Design review of a minibinder against a Bacillus peptidase

The target was a peptidase from Bacillus, possibly a single domain of the full protein. Its site consisted mostly of loops, with a few strand residues, and mixed aromatic and aliphatic side chains with charged ones.

Target sequence: MNEKERMQKNIVDGIITAFNKLRVSIGDKCAYTSYLTKELLQKKYGINAELKAGELIFNPMILPLVYRWDPPYEFHMWVKLDDEIIDIAPVGLTQRQEFEDGGVYFKYRDVCIPVVWEKNPYDGRRYSEVENGVKQIEPPVDEDIYQKLYQCASDFIDECNNRLK

Starting 88-residue minibinder: MTRNEQLIEIVELLFEIAERFMDEDQLEFLGEMVEKNPDNAEGAANAASFYLGGAAAEDEEIQQILLAWFQDEDPSDMIESLRRFLAQ

Backbone model:
């Protein structure tokens, strides 16, 4: 595994582990995962990435809008690093009520939705950026929970980096 | 055919169709996603139909077939529809 792949794995696993340990639902927290990704890239690796906001569509005919642009009630947020999209929160998409018994997407309750850290996602999902969308989204409002998530992910990454030495 | 055998056939037909819309890397991805639930043929069929729907977004005929599956079309009817599409 090369250095870039190791960084990607450490950040992704660190964030997912943090959400699991603190029992915070990740599928509803695209702003949290995006801010965490940006901060961890900067603090752990000295890399500056951009926040983006808008819509995410997986399947235009069957599942036309999964994260529609309707802030503050619904929106999507992700990270852009150079030409790559970084998006972790959708791994928890099927935890949403729409995928429960009686929900419109129940048939897809067992679909595994991957993390994206690439230019062109292989699953064919489509991102539509809203101009100045990030400014319309309140940053993570529960700062105590954000700091706990950050510290947990940070400790995970530090442990991973120390094992390599 | 048993229901499970029908679901396995649906997965196989969906992979054959996917070869028309997905490149080698995308097909490998599809295989990985389907194998997440190896003992769940229904889950596998649903995952394959979900991702094929995204890849084949511009094909109205396959979209109609996948919409019927989303709406709980009987597996035997689904098999017939997929085979008819492949025969073109």
């Amino acid at each position: 595994m090369n250095e870039k792949e190791r960084m990607q794995k450490n950040i992704v696993d660190g964030i997912i582990t943090a959400f699991n340990k603190l029992r915070v639902s990740i599928g509803d927290k695209c702003a949290y995962t995006s801010y965490l990704t940006k901060e961890l890239l900067q603090k752990k690796y000295g890399i500056n990435a951009e926040l983006k906001a808008g819509e995410l569509i997986f399947n235009p005919m069957i599942l036309p809008l999964v994260y529609r642009w309707d802030p503050p009630y619904e929106f999507h947020m992700w990270v852009k690093l150079d030409d790559e999209i970084i998006d972790i929160a959708p791994v928890g998409l099927t935890q949403r009520q729409e995928f429960e018994d009686g929900g419109v997407y129940f048939k897809y309750r067992d679909v595994c939705i991957p993390v994206v850290w690439e230019k062109n996602p292989y699953d064919g999902r489509r991102y539509s950026e809203v101009e100045n969308g990030v400014k319309q989204i309140e940053p993570p409002v529960d700062e105590d929970i954000y700091q706990k998530l950050y510290q947990c992910a940070s400790d995970f990454i530090d442990e991973c980096n120390n094992r390599l030495k | 055919m048993t229901r499970n055998e029908q679901l396995i056939e649906i997965v196989e037909l969906l992979f054959e169709i996917a070869e028309r819309f997905m490149d080698e890397d995308q097909l490998e991805f599809l295989g990985e996603m389907v194998e997440k639930n190896p003992d769940n043929a229904e889950g596998a069929a649903n995952a394959a139909s979900f991702y094929l729907g995204g890849a084949a977004a511009e094909d109205e005929e396959i979209q109609q077939i996948l919409l019927a599956w989303f709406q709980d079309e009987d597996p035997s009817d689904m098999i017939e529809s997929l085979r008819r599409f492949l025969a073109q």

Every structure and every effect on binding described here was computed, not measured. Swaps always refer to binder residues, and each set was applied to the best design so far.

The first design was Lys36Arg/Asn40Phe/Leu67Val. Lys36 in helix 2 had rested on target Cys112, loop residue Asn40 had hydrogen-bonded to target Asp110, and Leu67 in helix 4 had grazed target Ile62. With these swaps included, the binder was predicted to fall far short of the starting design. It had no reliable placement on the target. Putting phenylalanine beside a carboxylate may have hurt, but that swap was not tested alone.

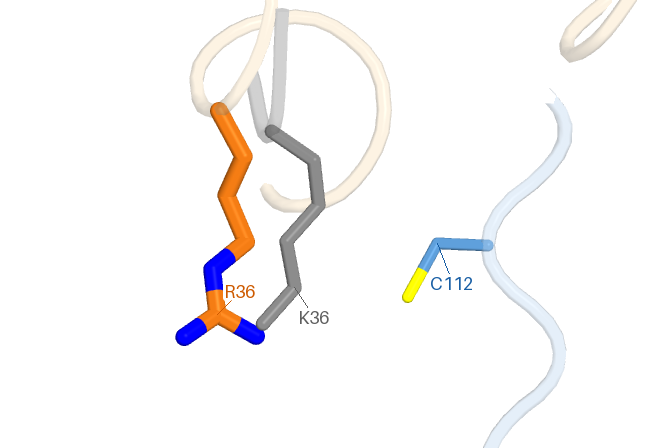
Lys36Arg near target Cys112, overlaid on the earlier pose, with the old side chain gray, the new one orange and target residues blue. These views use one predicted model apiece and draw its polar contacts as dashes; the text follows the consensus of the predictions, so the two can differ.

Asp25Leu/Phe50Pro changed helix 2, where Asp25 had leaned on target Tyr122, and helix 3, where Phe50 had nestled against target Phe58, Tyr108 and Val111 and made a backbone hydrogen bond to target Asn59. In silico, the pair lowered affinity sharply. No convincing complex emerged. Proline removes the aromatic ring and tends to break helices, either of which could have contributed.

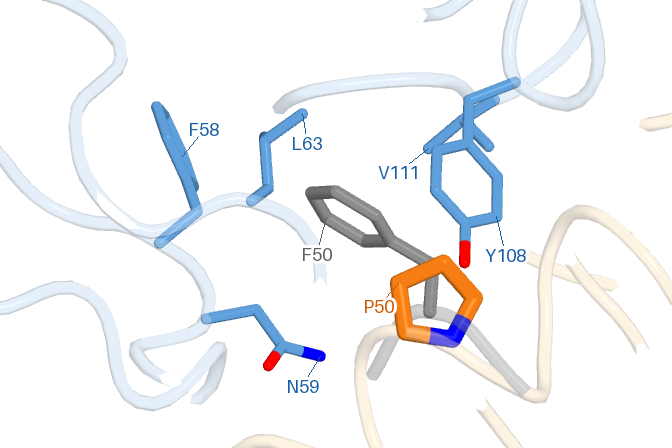
Phe50Pro on the earlier pose, among target Phe58, Asn59, Tyr108 and Val111.

Phe50Trp/Leu66Lys enlarged that same ring and put a charge in helix 4, where Leu66 had brushed target Ile62. The swaps seemed to diminish predicted affinity greatly. The binder's position became uncertain, perhaps because tryptophan was too bulky or because lysine suited a hydrophobic neighbor poorly.

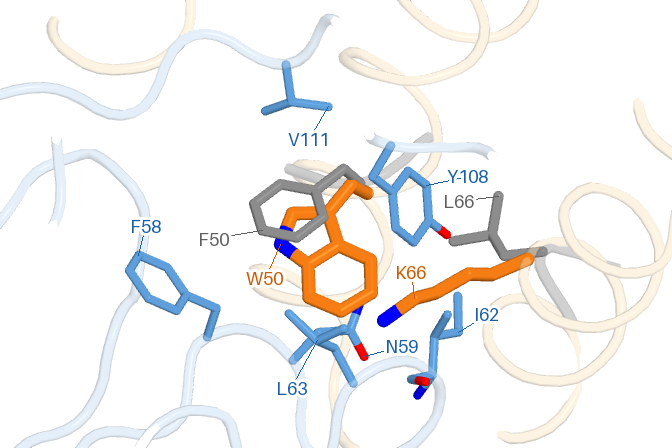
Phe50Trp/Leu66Lys on the earlier pose, with target Phe58, Ile62, Tyr108 and Val111.

Phe70Leu/Asp72Gly replaced a helix 4 ring that had contacted target Ile62, Tyr105 and Tyr108, and a loop aspartate that had formed a salt bridge with target Lys107. Set against the starting design, this variant was computed to be a far weaker binder. It gave no dependable pose. Glycine cannot make the salt bridge and may also have loosened the loop.

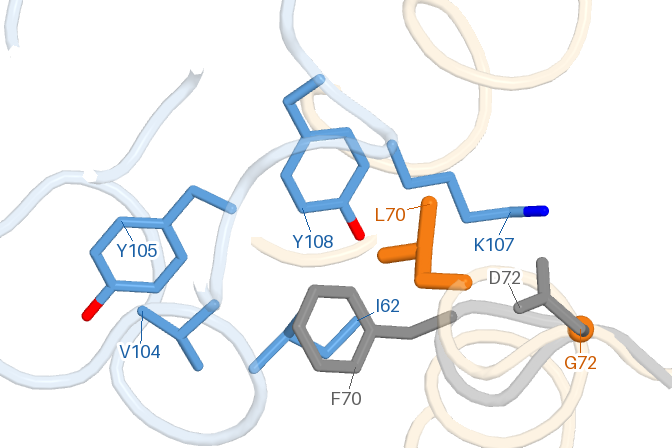
Phe70Leu/Asp72Gly on the earlier pose, with target Ile62, Tyr105, Lys107 and Tyr108.

Asp25Thr/Tyr51Phe/Leu67Met revisited the contacts with target Tyr122 and Ile62. It also altered Tyr51 in helix 3, which had lain against target Val111 and Asp123 and hydrogen-bonded to the backbone of target Cys112. As long as it carried these swaps, the binder was expected to underperform the starting design badly. Its contacts could not be assigned with confidence. Loss of the tyrosine hydroxyl was a plausible cause, though the other swaps could have shared the blame.

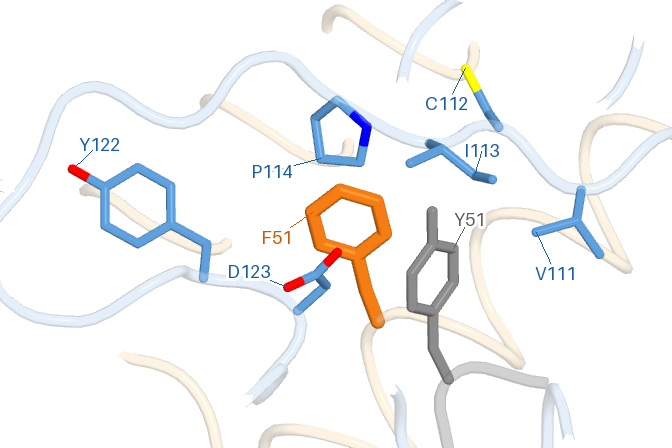
Tyr51Phe with target Val111, Cys112, Pro114 and Asp123.

In Arg3Glu/Ala57Pro/Phe70Leu, Arg3 in helix 1 had made no lasting target contact, loop residue Ala57 had touched target Pro60, and Phe70 had met target Ile62, Tyr105 and Tyr108. In silico, the combination raised affinity, and it was carried forward as the best design so far. Pro57 stayed on target Pro60, while Leu70 kept both tyrosines. Binder Phe50 gained contact with target Ile113, the backbone hydrogen bond to target Asn59 passed from binder Phe50 to Gly53, and binder Asn40 lost its bond to target Asp110. Proline may have stiffened the loop, but no swap was isolated. Since leucine was acceptable here, Asp72Gly became the likelier culprit in the earlier pair.

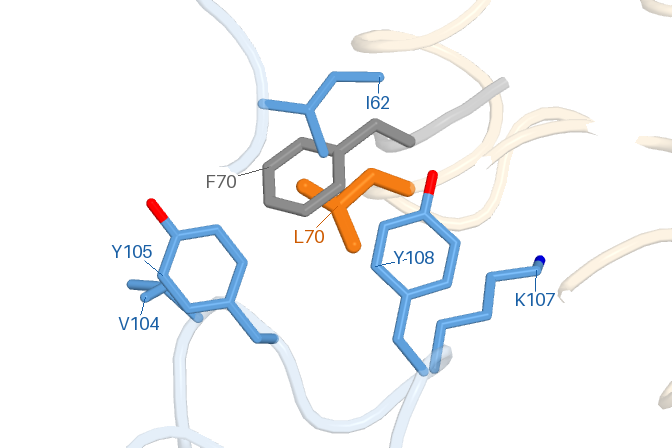
Phe70Leu with target Ile62, Tyr105 and Tyr108.

Gln63Arg/Leu67Lys placed positive charges in helix 4, where Gln63 had sat against target Met61 and Leu67 had skimmed target Ile62. The pair appeared to diminish modelled affinity severely. No trustworthy pose remained, possibly because this nonpolar stretch of the target could not compensate for burying charges.

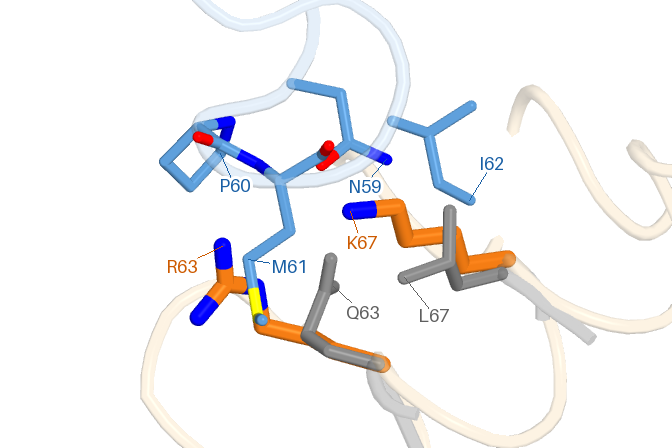
Gln63Arg/Leu67Lys on the earlier pose, beside target Pro60, Met61 and Ile62.

Gln63Met/Leu70Ile altered the helix 4 contacts with target Met61 and with target Tyr105 and Tyr108, respectively. Compared with the best design so far, the variant was a much weaker predicted binder. The pose shifted, taking Met63 to target Pro60 and Ile70 to target Met61. Binder Asp25 and Phe29 lost their respective contacts with target Tyr122 and Asp123, and binder Asn46 lost its hydrogen bond to target Lys107. New packing around target Met61 apparently did not make up for these losses.

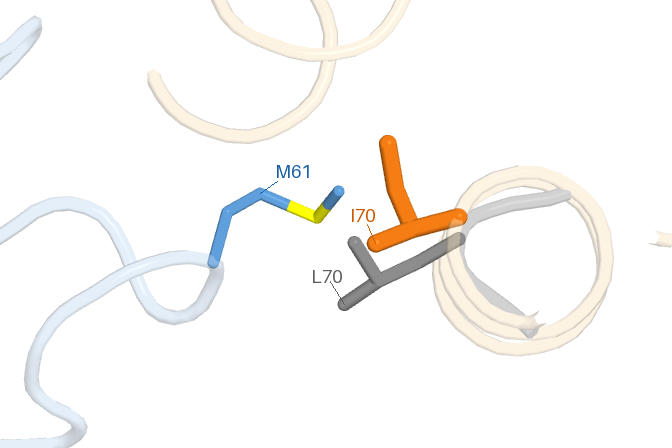
Leu70Ile beside target Met61, with the earlier binder overlaid on the variant's pose.

Asp25Lys/Lys36Gln/Leu70Val changed the helix 2 residues on target Tyr122 and Cys112, along with the leucine on target Tyr105 and Tyr108. With these swaps present, the binder was predicted to trail the best design so far by a wide margin. It could not be placed reliably. Valine, like isoleucine, branches near the backbone and may have suited the helix or reached the tyrosines less well than leucine or phenylalanine.

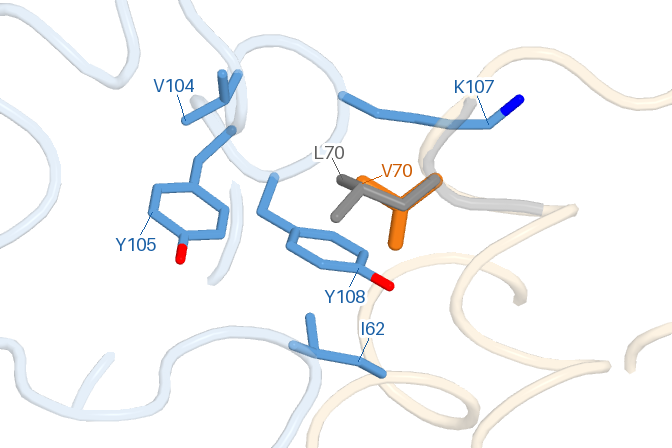
Leu70Val on the earlier pose, near target Tyr105, Lys107 and Tyr108.

In Asn46Glu/Leu67Ala, Asn46 in helix 3 had hydrogen-bonded to the backbone of target Lys107 and touched both that residue and target Tyr108. Leu67 had only just reached target Ile62. In silico, the pair cut affinity steeply. No clear binding mode was found. Glutamate lacks the amide hydrogen-bond donor of asparagine, which may have mattered, as may the smaller side chain at binder position 67.

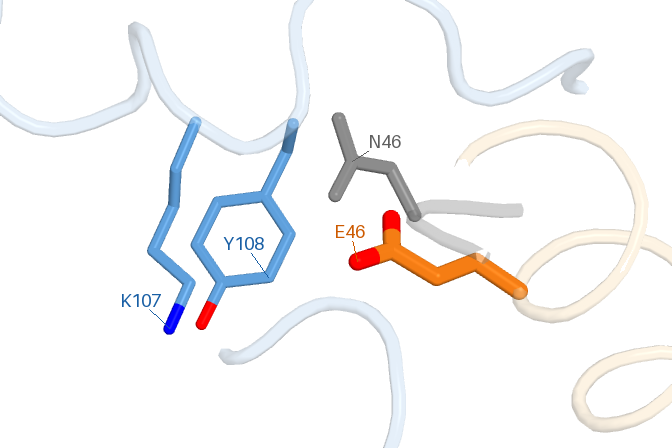
Asn46Glu with target Lys107 and Tyr108.

Gln26Met/Met78Ala involved a helix 2 glutamine that had grazed target Tyr122 and a helix 5 methionine without persistent target contact. The swaps seemed to diminish computed affinity greatly. The binder adopted a different pose in which neither new residue steadily touched the target. The contacts of these residues did not explain so large a loss.

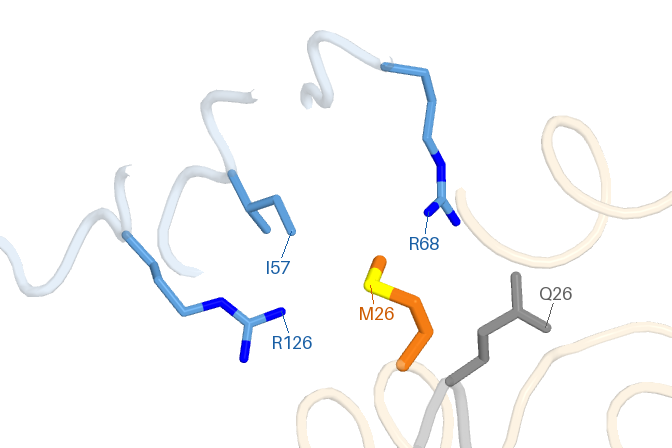
Gln26Met with target Ile57, Arg68 and Arg126, with the earlier binder overlaid on the variant's pose.

Val11Thr/Ala47Thr changed a helix 1 valine with no regular target contact and a helix 3 alanine that had brushed target Val111. Set against the best design so far, this variant was a stronger predicted binder, and both swaps were kept. Thr47 lightly touched target Asp110 and Val111, while Thr11 stayed out of the interface. Binder Asn37 and Asn40 gained hydrogen bonds to target Asp110, although binder Gly53 lost its bond to target Asn59. Thr47 may have helped seat the target loop, but an indirect effect of Thr11 could not be excluded.

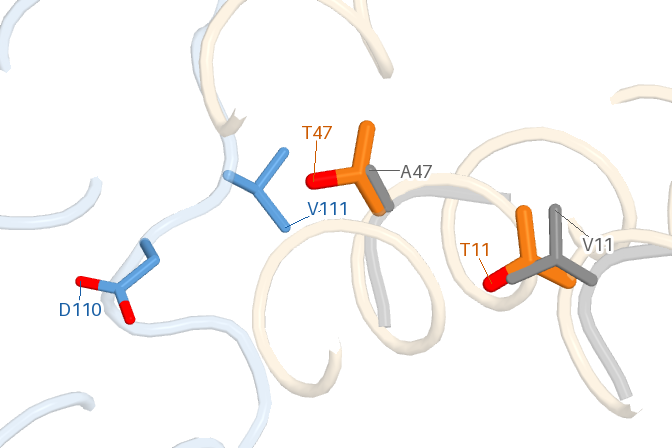
Val11Thr/Ala47Thr with target Asp110 and Val111.

Gln26Phe/Asn46Lys/Thr47Met enlarged the residue near target Tyr122, the asparagine bonded to target Lys107, and the threonine beside target Asp110 and Val111. With all three included, the binder was expected to bind far more weakly than the best design so far. No credible pose resulted. Lysine may have been repelled by target Lys107, though poor results with either charge at binder position 46 were also consistent with a need for the short amide.

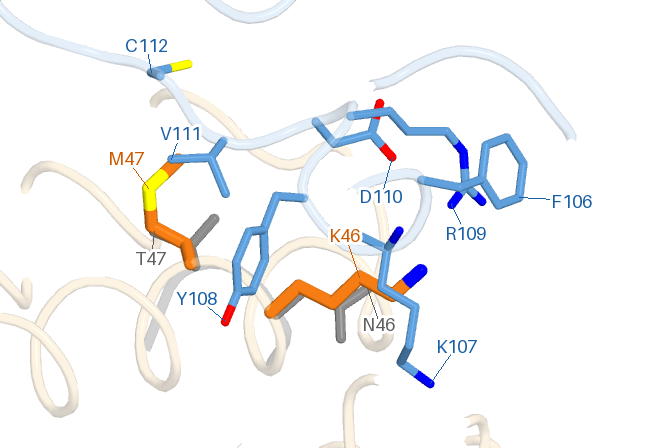
Asn46Lys/Thr47Met on the earlier pose, with target Lys107, Tyr108, Asp110 and Val111.

Pro75Asp/Ser81Ala changed two helix 5 residues, neither in steady contact with the target. In silico, affinity was about the same, and the swaps were not kept. The new residues also stayed clear of the target, which probably explained the lack of effect.

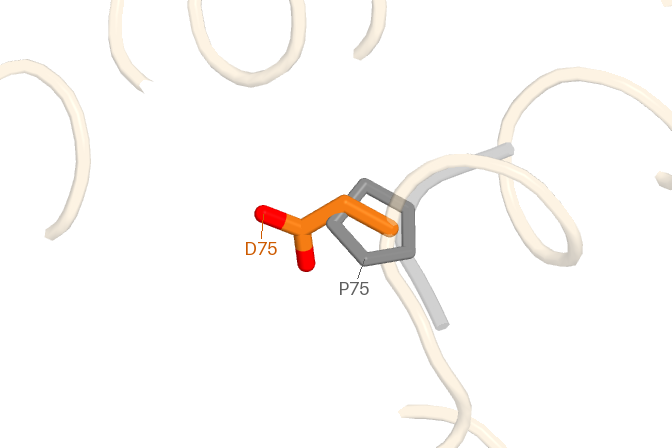
Pro75Asp, with no target residue near enough to be drawn.

Glu42Ser/Phe50Tyr lay in helix 3, where Glu42 had skimmed target Lys107 and Arg109, and Phe50 had packed against target Phe58, Leu65, Tyr108 and Val111. The pair seemed to diminish predicted affinity and was dropped. Ser42 made no stable contact. Tyr50 kept target Tyr108 and Val111 but traded Phe58 and Leu65 for Leu63 and a hydrogen bond to Asp123. Nearby packing rearranged, with binder Phe29 leaving target Asp123 and binder Tyr51 leaving target Val111. The hydroxyl may have drawn the ring from its hydrophobic seat, though removing an acid near basic target residues could also have counted.

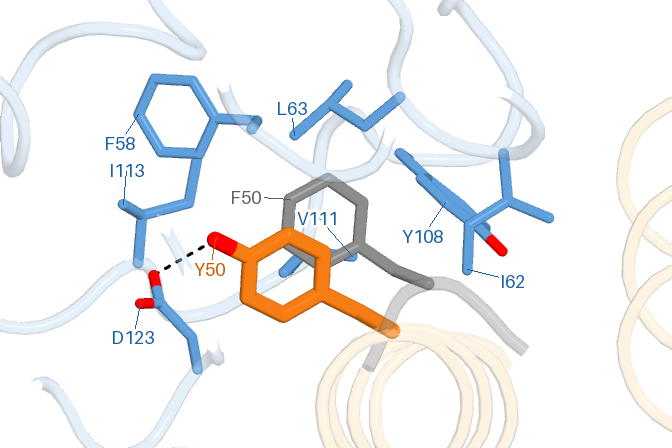
Phe50Tyr among target Phe58, Leu63, Tyr108, Val111 and Asp123.

The best design overall carried Arg3Glu/Val11Thr/Ala47Thr/Ala57Pro/Phe70Leu. It was predicted to bind far better than the starting design, with a confidently modelled interface.

Final sequence: MTENEQLIEITELLFEIAERFMDEDQLEFLGEMVEKNPDNAEGAANTASFYLGGAAPEDEEIQQILLAWLQDEDPSDMIESLRRFLAQ

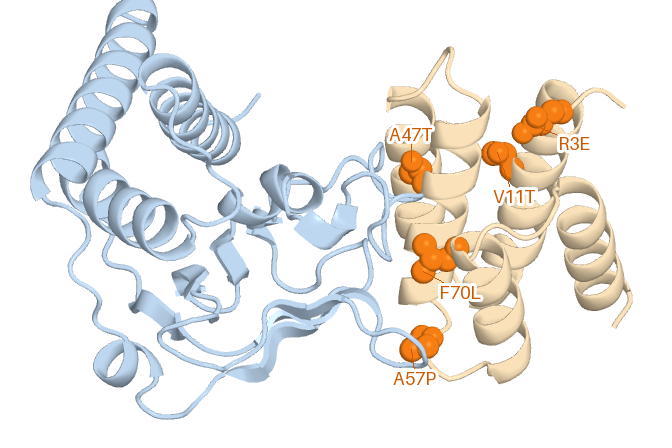
The whole final complex, with the target pale blue, the binder pale orange and side chains that differ from the start as orange spheres.

The predictions favored an aromatic center on the binder: Phe50 against target Phe58, Leu65, Tyr108 and Val111, Tyr51 bonded to the backbone of target Cys112, and Phe29 against target Pro114, Tyr122 and Asp123. Alongside it, they favored binder Pro57 on target Pro60, neutral Gln63 and hydrophobic Leu67 along target Met61 to Leu63, and Leu70 on target Tyr105 and Tyr108. The preferred polar binder residues were Asn37, Asn40 and a small Thr47 around target Asp110, Asn46 and acidic Asp72 at target Lys107, and Asp25 on target Tyr122.

The predictions disfavored designs that replaced binder Phe50, Tyr51, Asn46 or Asp72, put positive charges opposite target Met61 and Ile62, or used isoleucine or valine at binder position 70. Because every design combined several swaps, each of these single-position preferences remained an inference.